# Nanobody variants against a bacterial PD(D/E)XK endonuclease domain-containing protein

The starting design is a nanobody (VHH) whose three CDR loops rest on a patch of helices and loops in its target, a bacterial PD(D/E)XK endonuclease domain-containing protein. All structures and binding outcomes here are computed predictions, not measurements.

Target sequence: MYHHTKNKGDVGVGFVIADLMSKGIHVCLPISEHLPFDLIAVYPEGRLSRLSVKYRSVTKGRIEVGFKSTYSTSKGISVVPIDKYMVDAIAIYCPDTKEVYYVDHHKFNTSVILRIDPPMNNQTKGVNFARNFRDPFDL

Starting design: EVQLVESGGGLVQTGDSLRLSCAASGSIANALSMAWFRQAPGKQRELVARVYKGGVINYADFAKVRFTISRDTAKQTVYLQMSSLRPEDTAVYYCAVRDASGKYWGQGTQVTVSS

Folding the sequences together gives this model.
Amino acid sequence: MYHHTKNKGDVGVGFVIADLMSKGIHVCLPISEHLPFDLIAVYPEGRLSRLSVKYRSVTKGRIEVGFKSTYSTSKGISVVPIDKYMVDAIAIYCPDTKEVYYVDHHKFNTSVILRIDPPMNNQTKGVNFARNFRDPFDL
Amino acid sequence: EVQLVESGGGLVQTGDSLRLSCAASGSIANALSMAWFRQAPGKQRELVARVYKGGVINYADFAKVRFTISRDTAKQTVYLQMSSLRPEDTAVYYCAVRDASGKYWGQGTQVTVSS
Repeated sequence: MYHHTKNKGDVGVGFVIADLMSKGIHVCLPISEHLPFDLIAVYPEGRLSRLSVKYRSVTKGRIEVGFKSTYSTSKGISVVPIDKYMVDAIAIYCPDTKEVYYVDHHKFNTSVILRIDPPMNNQTKGVNFARNFRDPFDL
Repeated sequence: EVQLVESGGGLVQTGDSLRLSCAASGSIANALSMAWFRQAPGKQRELVARVYKGGVINYADFAKVRFTISRDTAKQTVYLQMSSLRPEDTAVYYCAVRDASGKYWGQGTQVTVSS
């Protein structure tokens, strides 16, 4: 029927657009498919944010987000780090929570874990709870 | 700068309802979002509910069924209707407003729910 990877990517973008617009943030879509971001968020105060969109399920009570771009070349699939100079933030749609999360990847190294469930030992130090990343105005 | 004053807190019994109000000293028409947070003794401040300018509302899981956030832009006021109150809801409740220049907090109103 549909290609699974392509469909999930398109679904992710669709949910991010809906979430941003429902919160009063407008969206511009690039015509070019060669850009390292999927959309531009246009904030009410005039700020622009170039967002890379990810589709990620919950695994073991958490959402694991790697800061990588995947694209096709004449040699096949290429995986590179997200361009920290061309991408302002990452938006993640999680189908299990049906929420969109917004991460400033510049505050992290190569990845972040967004925890859904409480840690087993009740540690909260250094933990990134997914519920705290739902406000795109925090970016 | 918008100044925020919460009211409507108090001592109530388990199962009661309570309506909190947050009056803004200026226009909230430019607010990007408005929210209620709460902080119980010894705990971190946590989101209760947030409403965005576009009308979307986020609730904390504990608030989804029992609490309703609303706003009246003509009165420059945001409300939190709380029903079926439990002792676990005992906290200081804070109003917050975000605009283009930042996030502003009220001084809080105490809600105490007795058995």

Numbering runs sequentially along each chain, not by an antibody scheme. In CDR1, Leu32 lies against target Pro44 and Phe137. In CDR2, Arg50 forms a salt bridge with target Asp135, Tyr52 hydrogen-bonds to that aspartate while contacting target Lys23 and Phe137, and Val56 rests on target Ser22 and Lys23. In CDR3, Arg98 pairs with target Asp135 and Asp138 and leans on Phe137. Each design mutates the parent, meaning the best nanobody so far.

1. With p.Leu32Tyr and p.Val56Trp, the nanobody is predicted to bind worse. Large aromatics replace the aliphatic side chains facing target Pro44, Phe137, Ser22 and Lys23. Crowding is plausible, but the complex is too uncertain to show it.

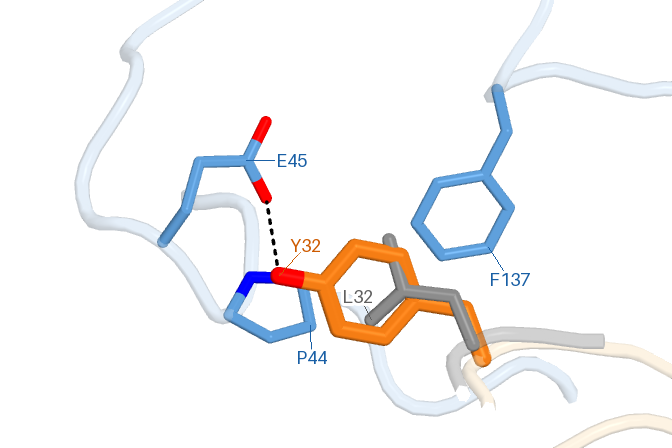
The p.Leu32Tyr site with target Pro44, Glu45 and Phe137, showing the old side chain in gray, the new in orange and target residues in blue. The close-ups each come from a single predicted structure, whose polar contacts are dashed; the description keeps to bonds found in a majority of the models.

2. Combining p.Tyr52Arg and p.Tyr59Pro greatly reduces predicted binding. The ring against target Lys23, Asp135 and Phe137 is gone, and no reliable placement emerges. Binder Tyr59 only grazes target Arg134 in the parent, but proline could disturb the backbone there.

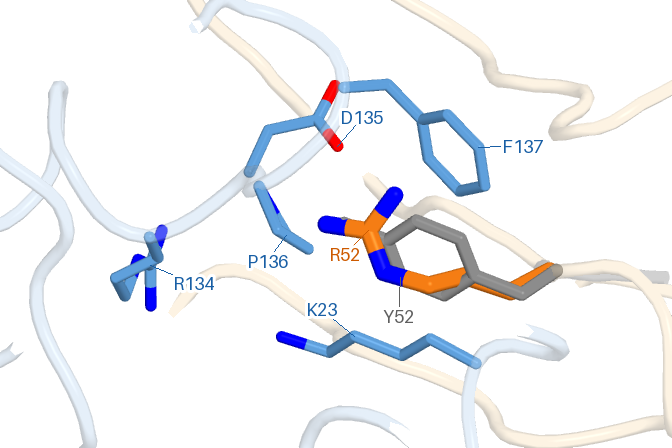
The p.Tyr52Arg mutation laid onto the parent's pose, with target Lys23, Asp135 and Phe137.

3. The pair p.Leu32Tyr and p.Tyr52Phe is expected to hurt. It adds bulk beside target Pro44 and removes the hydroxyl that bonds to target Asp135. Either could matter, and the new contacts cannot be trusted enough to decide.

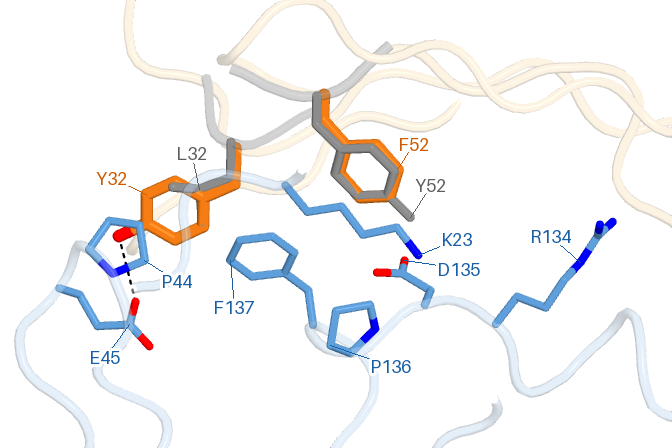
The p.Tyr52Phe and p.Leu32Tyr sites with target Lys23, Pro44, Asp135 and Phe137.

4. After p.Tyr52Glu and p.Val56Thr, the modelled interface deteriorates sharply. The binding orientation is unresolved. Glutamate may repel target Asp135, the tyrosine's hydrogen-bond partner, while threonine offers target Ser22 and Lys23 less nonpolar surface than valine.

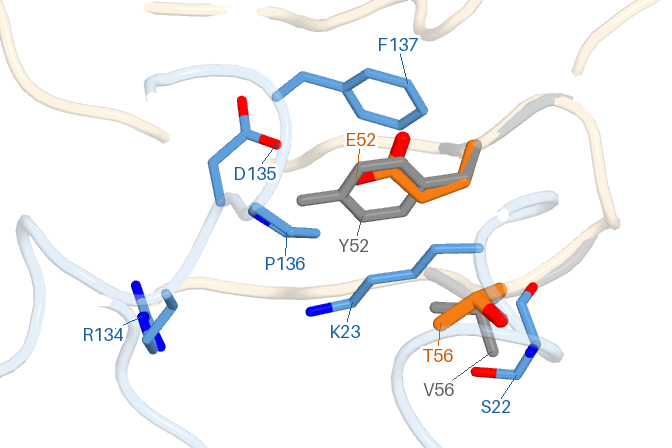
The p.Tyr52Glu and p.Val56Thr mutations overlaid on the parent's pose, near target Ser22, Lys23 and Asp135.

5. The design carrying p.Met34Val and p.Asn58Asp is predicted to bind far better and becomes the parent. Binder residue 58 trades a light touch on target Lys23 for one on Arg134, and a negative charge plausibly suits these basic neighbours. Binder residue 34 has no steady target contact before or after. The pose shifts: binder Arg98 now hydrogen-bonds to the backbone of target Phe137 and bridges to Asp138 alone, while binder Val56 keeps only target Ser22. These contacts do not fully explain so large a gain, and neither mutation can be credited separately.

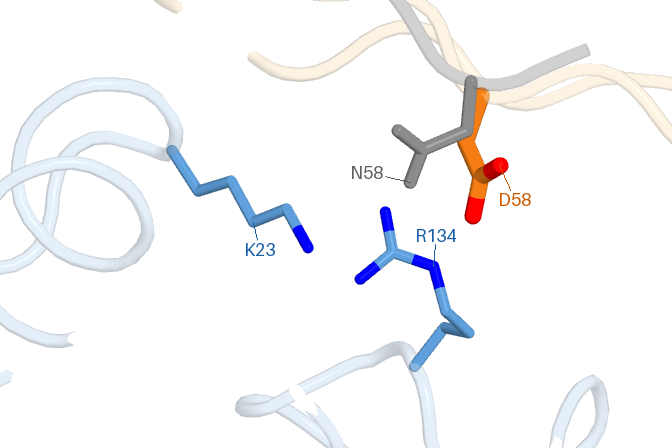
The p.Asn58Asp site with target Lys23 and Arg134.

6. Predicted binding is much reduced by p.Tyr52Lys with p.Arg98Lys. The nanobody cannot be placed reliably. Both original residues contact target Phe137, and lysines probably substitute poorly for a flat ring and a flat guanidinium group, despite the acidic surroundings.

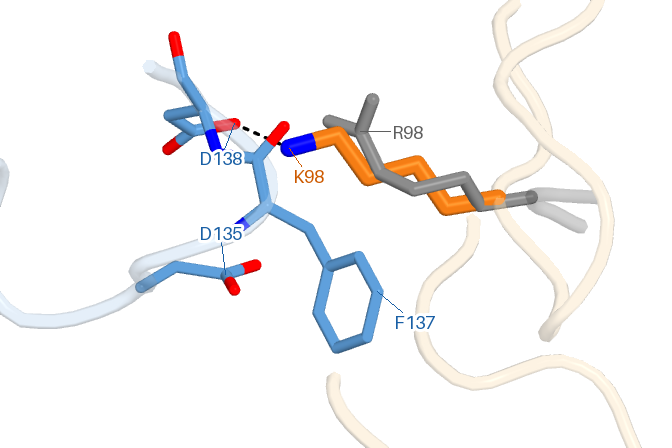
The p.Arg98Lys site with target Asp135, Phe137 and Asp138.

7. Together, p.Leu32Ile and p.Arg98Lys are expected to hurt badly. Isoleucine keeps target Phe137 but loses Pro44. Lysine forms salt bridges with target Asp135 and Asp138, yet lacks arginine's packing and backbone hydrogen bond at Phe137. This suggests that salt bridges cannot make up for lost fit at these two sites.

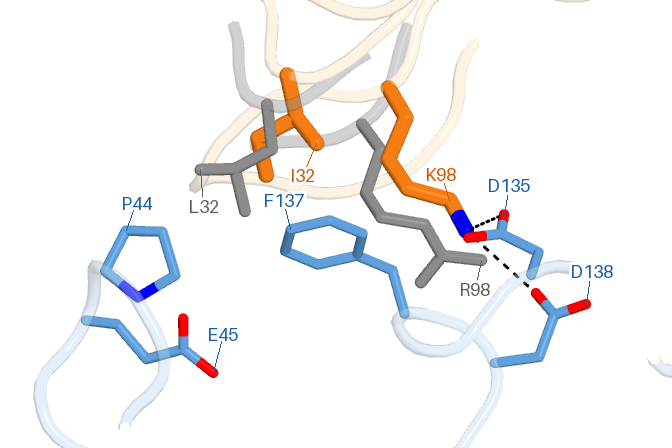
The p.Arg98Lys and p.Leu32Ile sites with target Pro44, Asp135, Phe137 and Asp138.

8. With p.Arg50Lys and p.Ala100Arg, the modelled interface deteriorates. Lysine preserves the salt bridge to target Asp135, and the new arginine lies against target Glu45, which alanine scarcely reaches. The contacts do not explain the loss.

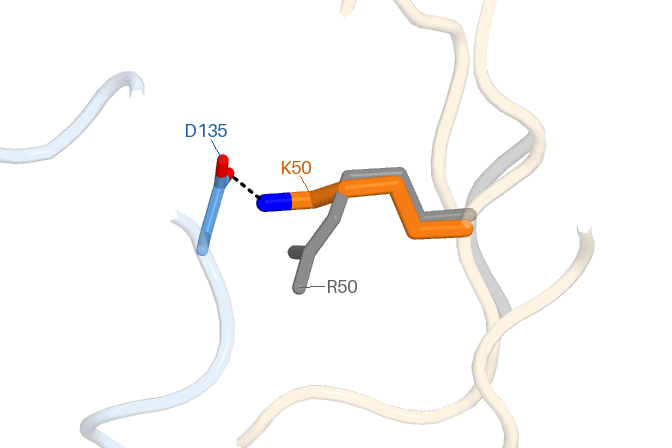
The p.Arg50Lys site beside target Asp135.

9. A design with p.Leu32Val and p.Tyr52Asn is predicted to bind far worse. Its position on the target is uncertain. Both side chains shrink, so they may no longer cover target Phe137 as leucine and tyrosine do.

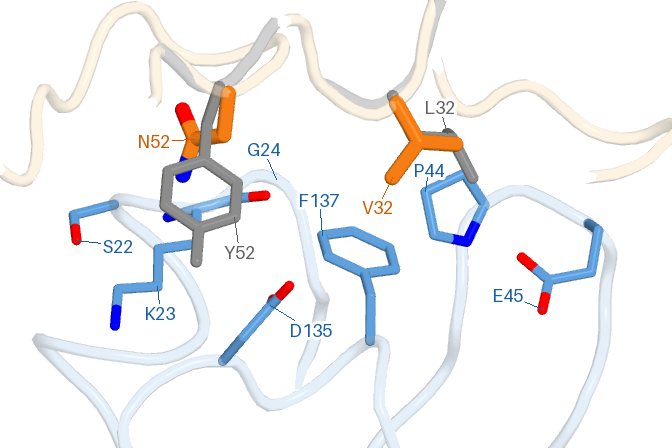
The p.Tyr52Asn and p.Leu32Val mutations laid onto the parent's pose, with target Lys23, Pro44, Asp135 and Phe137.

10. Introducing p.Tyr52Phe and p.Val56Arg strongly reduces predicted binding. The nanobody sits differently, with phenylalanine retaining target Phe137 but losing Lys23 and the hydrogen bond to Asp135. Arginine gives up valine's contact with target Ser22 and merely brushes Lys23 and Phe137. Both losses may contribute.

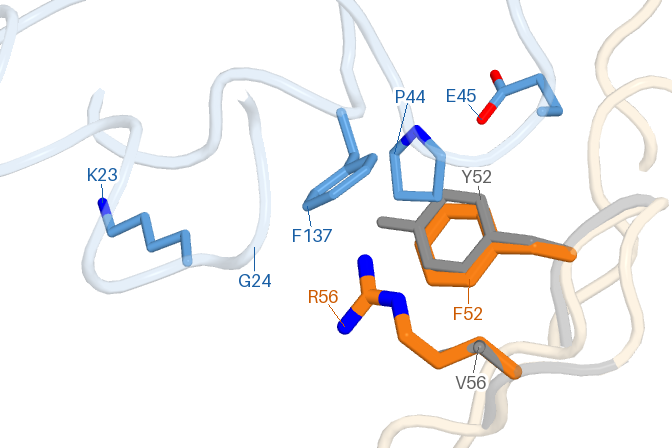
The p.Tyr52Phe and p.Val56Arg sites, with the parent laid onto the new pose, near target Lys23, Pro44 and Phe137.

11. The mutations p.Tyr52Gln and p.Val56His are expected to hurt greatly. No dependable arrangement is found. Glutamine can donate a hydrogen bond but probably cannot replace the ring against target Lys23 and Phe137, and histidine may fit less well than valine beside target Ser22.

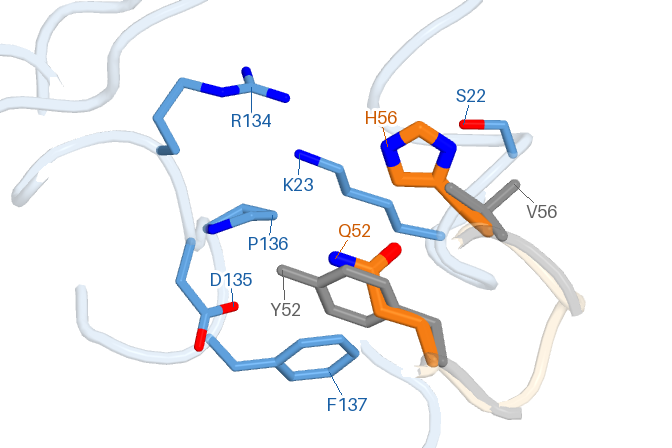
The p.Tyr52Gln and p.Val56His mutations overlaid on the parent's pose, with target Ser22, Lys23, Asp135 and Phe137.

12. Under p.Arg50Tyr and p.Tyr52Trp, the modelled interface deteriorates severely. At binder position 50, a neutral hydrogen bond replaces the salt bridge to target Asp135. Tryptophan keeps the old packing and adds target Pro136, but loses the hydrogen bond to Asp135. The extra surface apparently does not compensate for poorer polar pairing.

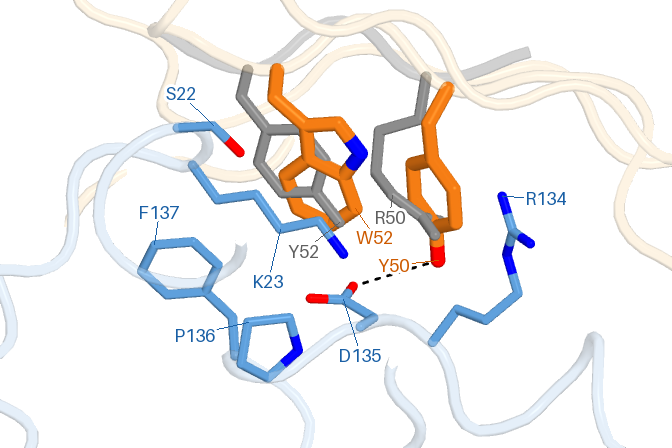
The p.Tyr52Trp and p.Arg50Tyr sites with target Lys23, Asp135, Pro136 and Phe137.

13. Given p.Val56Ser and p.Arg98Tyr, the nanobody is predicted to bind much worse. Its new contacts are unclear. Tyrosine cannot replace the salt bridge to target Asp138, and serine offers target Ser22 less surface, so either could be responsible.

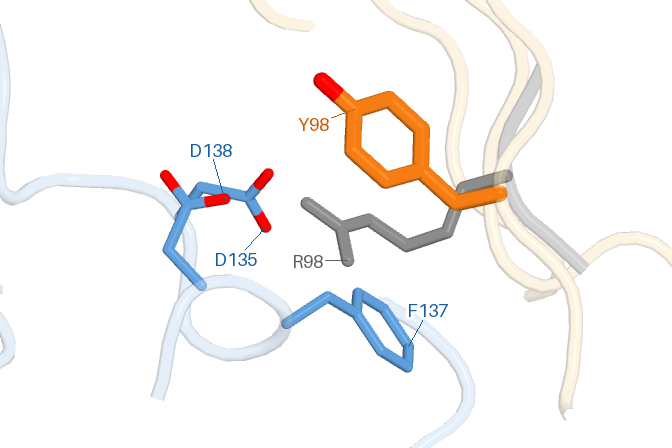
The p.Arg98Tyr site with target Asp135, Phe137 and Asp138.

14. Pairing p.Leu32Phe with p.Tyr52Pro leaves predicted binding greatly reduced. The model settles on no convincing complex. Proline removes the hydrogen bond to target Asp135 and may distort CDR2, while phenylalanine may crowd leucine's place by target Pro44 and Phe137.

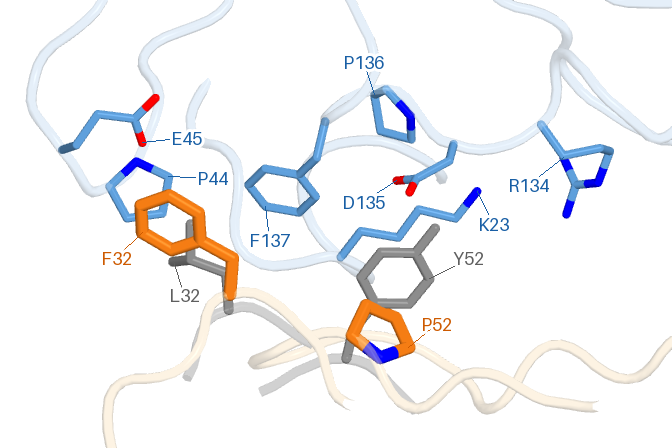
The p.Tyr52Pro and p.Leu32Phe mutations laid onto the parent's pose, near target Lys23, Pro44, Asp135 and Phe137.

15. The combination of p.Arg50His and p.Asp58Thr is expected to hurt severely. The geometry is in doubt, but lost charge complementarity is a reasonable guess. A shorter, mostly neutral histidine replaces the partner of target Asp135, and threonine removes the negative charge near target Arg134.

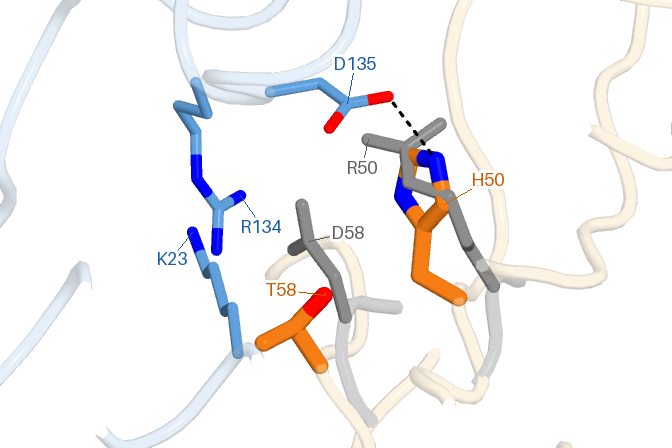
The p.Arg50His and p.Asp58Thr sites with target Lys23, Arg134 and Asp135.

16. With p.Asp58Glu and p.Arg98Val, predicted binding is steeply reduced. Glutamate gains salt bridges to target Lys23 and Arg134, and binder Lys103 picks up target Asp138. Valine, however, only skims target Phe137 and makes none of arginine's polar bonds. That loss may outweigh the new charge pairs.

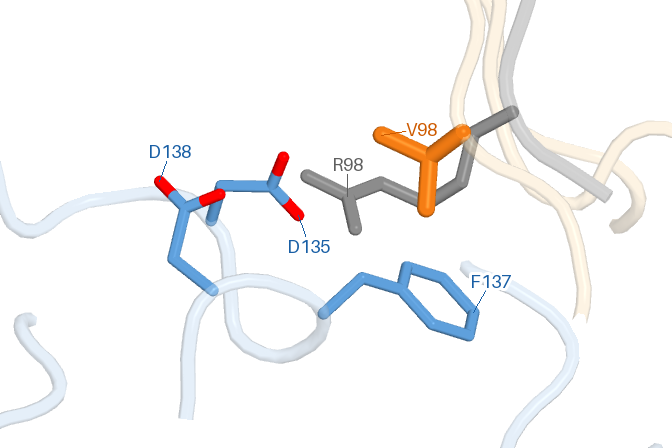
The p.Arg98Val site with target Asp135, Phe137 and Asp138.

17. After p.Gly54Leu and p.Ala100Ile, the modelled interface improves, and this design becomes the parent. Isoleucine settles against target Pro44 and Glu45, where alanine only grazed the glutamate. Leucine lightly touches target Met21, Ser22 and Gly24, whereas glycine had no steady contact. Added nonpolar packing probably helps, though each mutation's share is unknown.

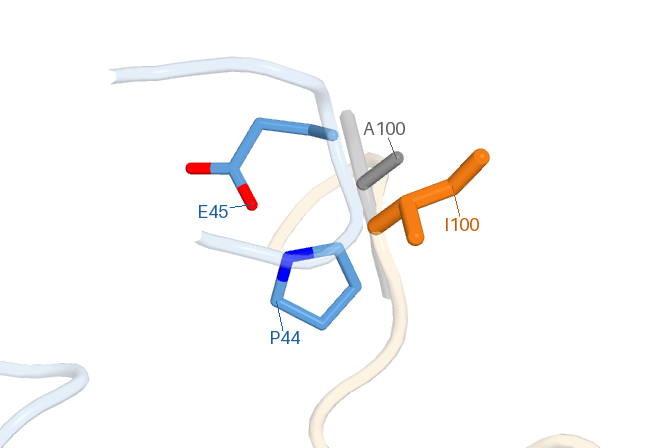
The p.Ala100Ile site with target Pro44 and Glu45.

18. The design bearing p.Tyr52Glu and p.Arg98Leu is predicted to bind far worse. It has no well-defined orientation. The parent's tyrosine and arginine both engage target Asp135 and Phe137, and adding an acid while removing a base probably clashes with this acidic stretch.

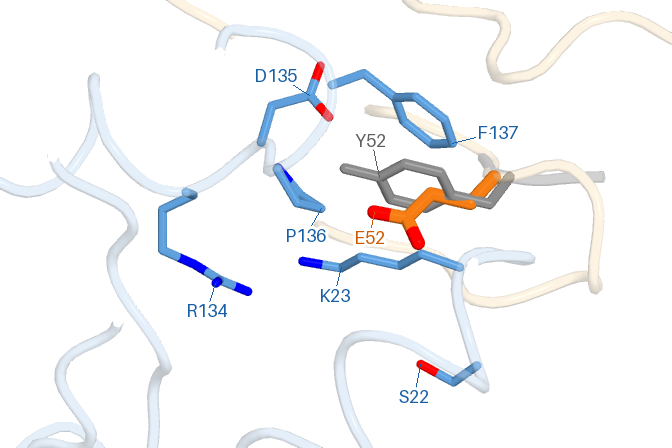
The p.Tyr52Glu mutation overlaid on the parent's pose, with target Lys23, Asp135 and Phe137.

Design 17 ranks best overall, carrying p.Met34Val, p.Gly54Leu, p.Asn58Asp and p.Ala100Ile. It is predicted to bind far better than the start, and its interface is modelled with confidence.

Final design: EVQLVESGGGLVQTGDSLRLSCAASGSIANALSVAWFRQAPGKQRELVARVYKLGVIDYADFAKVRFTISRDTAKQTVYLQMSSLRPEDTAVYYCAVRDISGKYWGQGTQVTVSS

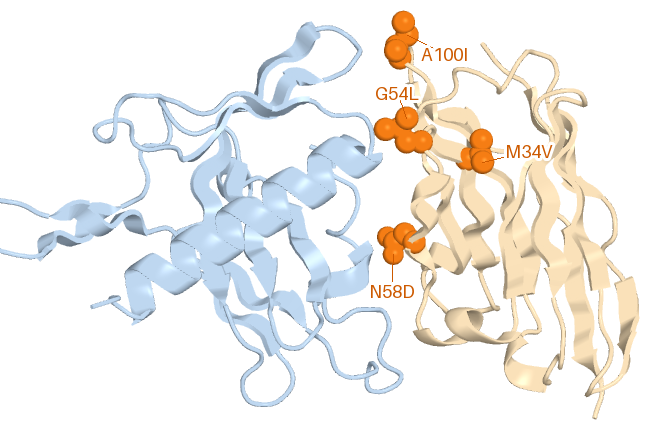
The whole final complex, with the target pale blue, the binder pale orange and side chains that differ from the start as orange spheres.

The predictions favor a binder that surrounds target Phe137 and satisfies the neighbouring Asp135 and Asp138. On the nanobody, Leu32 supplies aliphatic packing, Arg50 a salt bridge, Tyr52 a ring with a hydrogen-bonding hydroxyl, and Arg98 both charge and a backbone hydrogen bond.

Around that core, they favor compact Val56 against target Ser22, nonpolar Ile100 against target Pro44 and Glu45, and acidic Asp58, which in the final model pairs with target Arg134 despite lying near target Glu99. Binder Val34 and Leu54 accompany the gains with little or no direct contact. Because mutations come in pairs, each single-position preference is an inference. The models argue against replacing the four core residues, even with close relatives, and against trading their interactions for extra bulk or salt bridges elsewhere.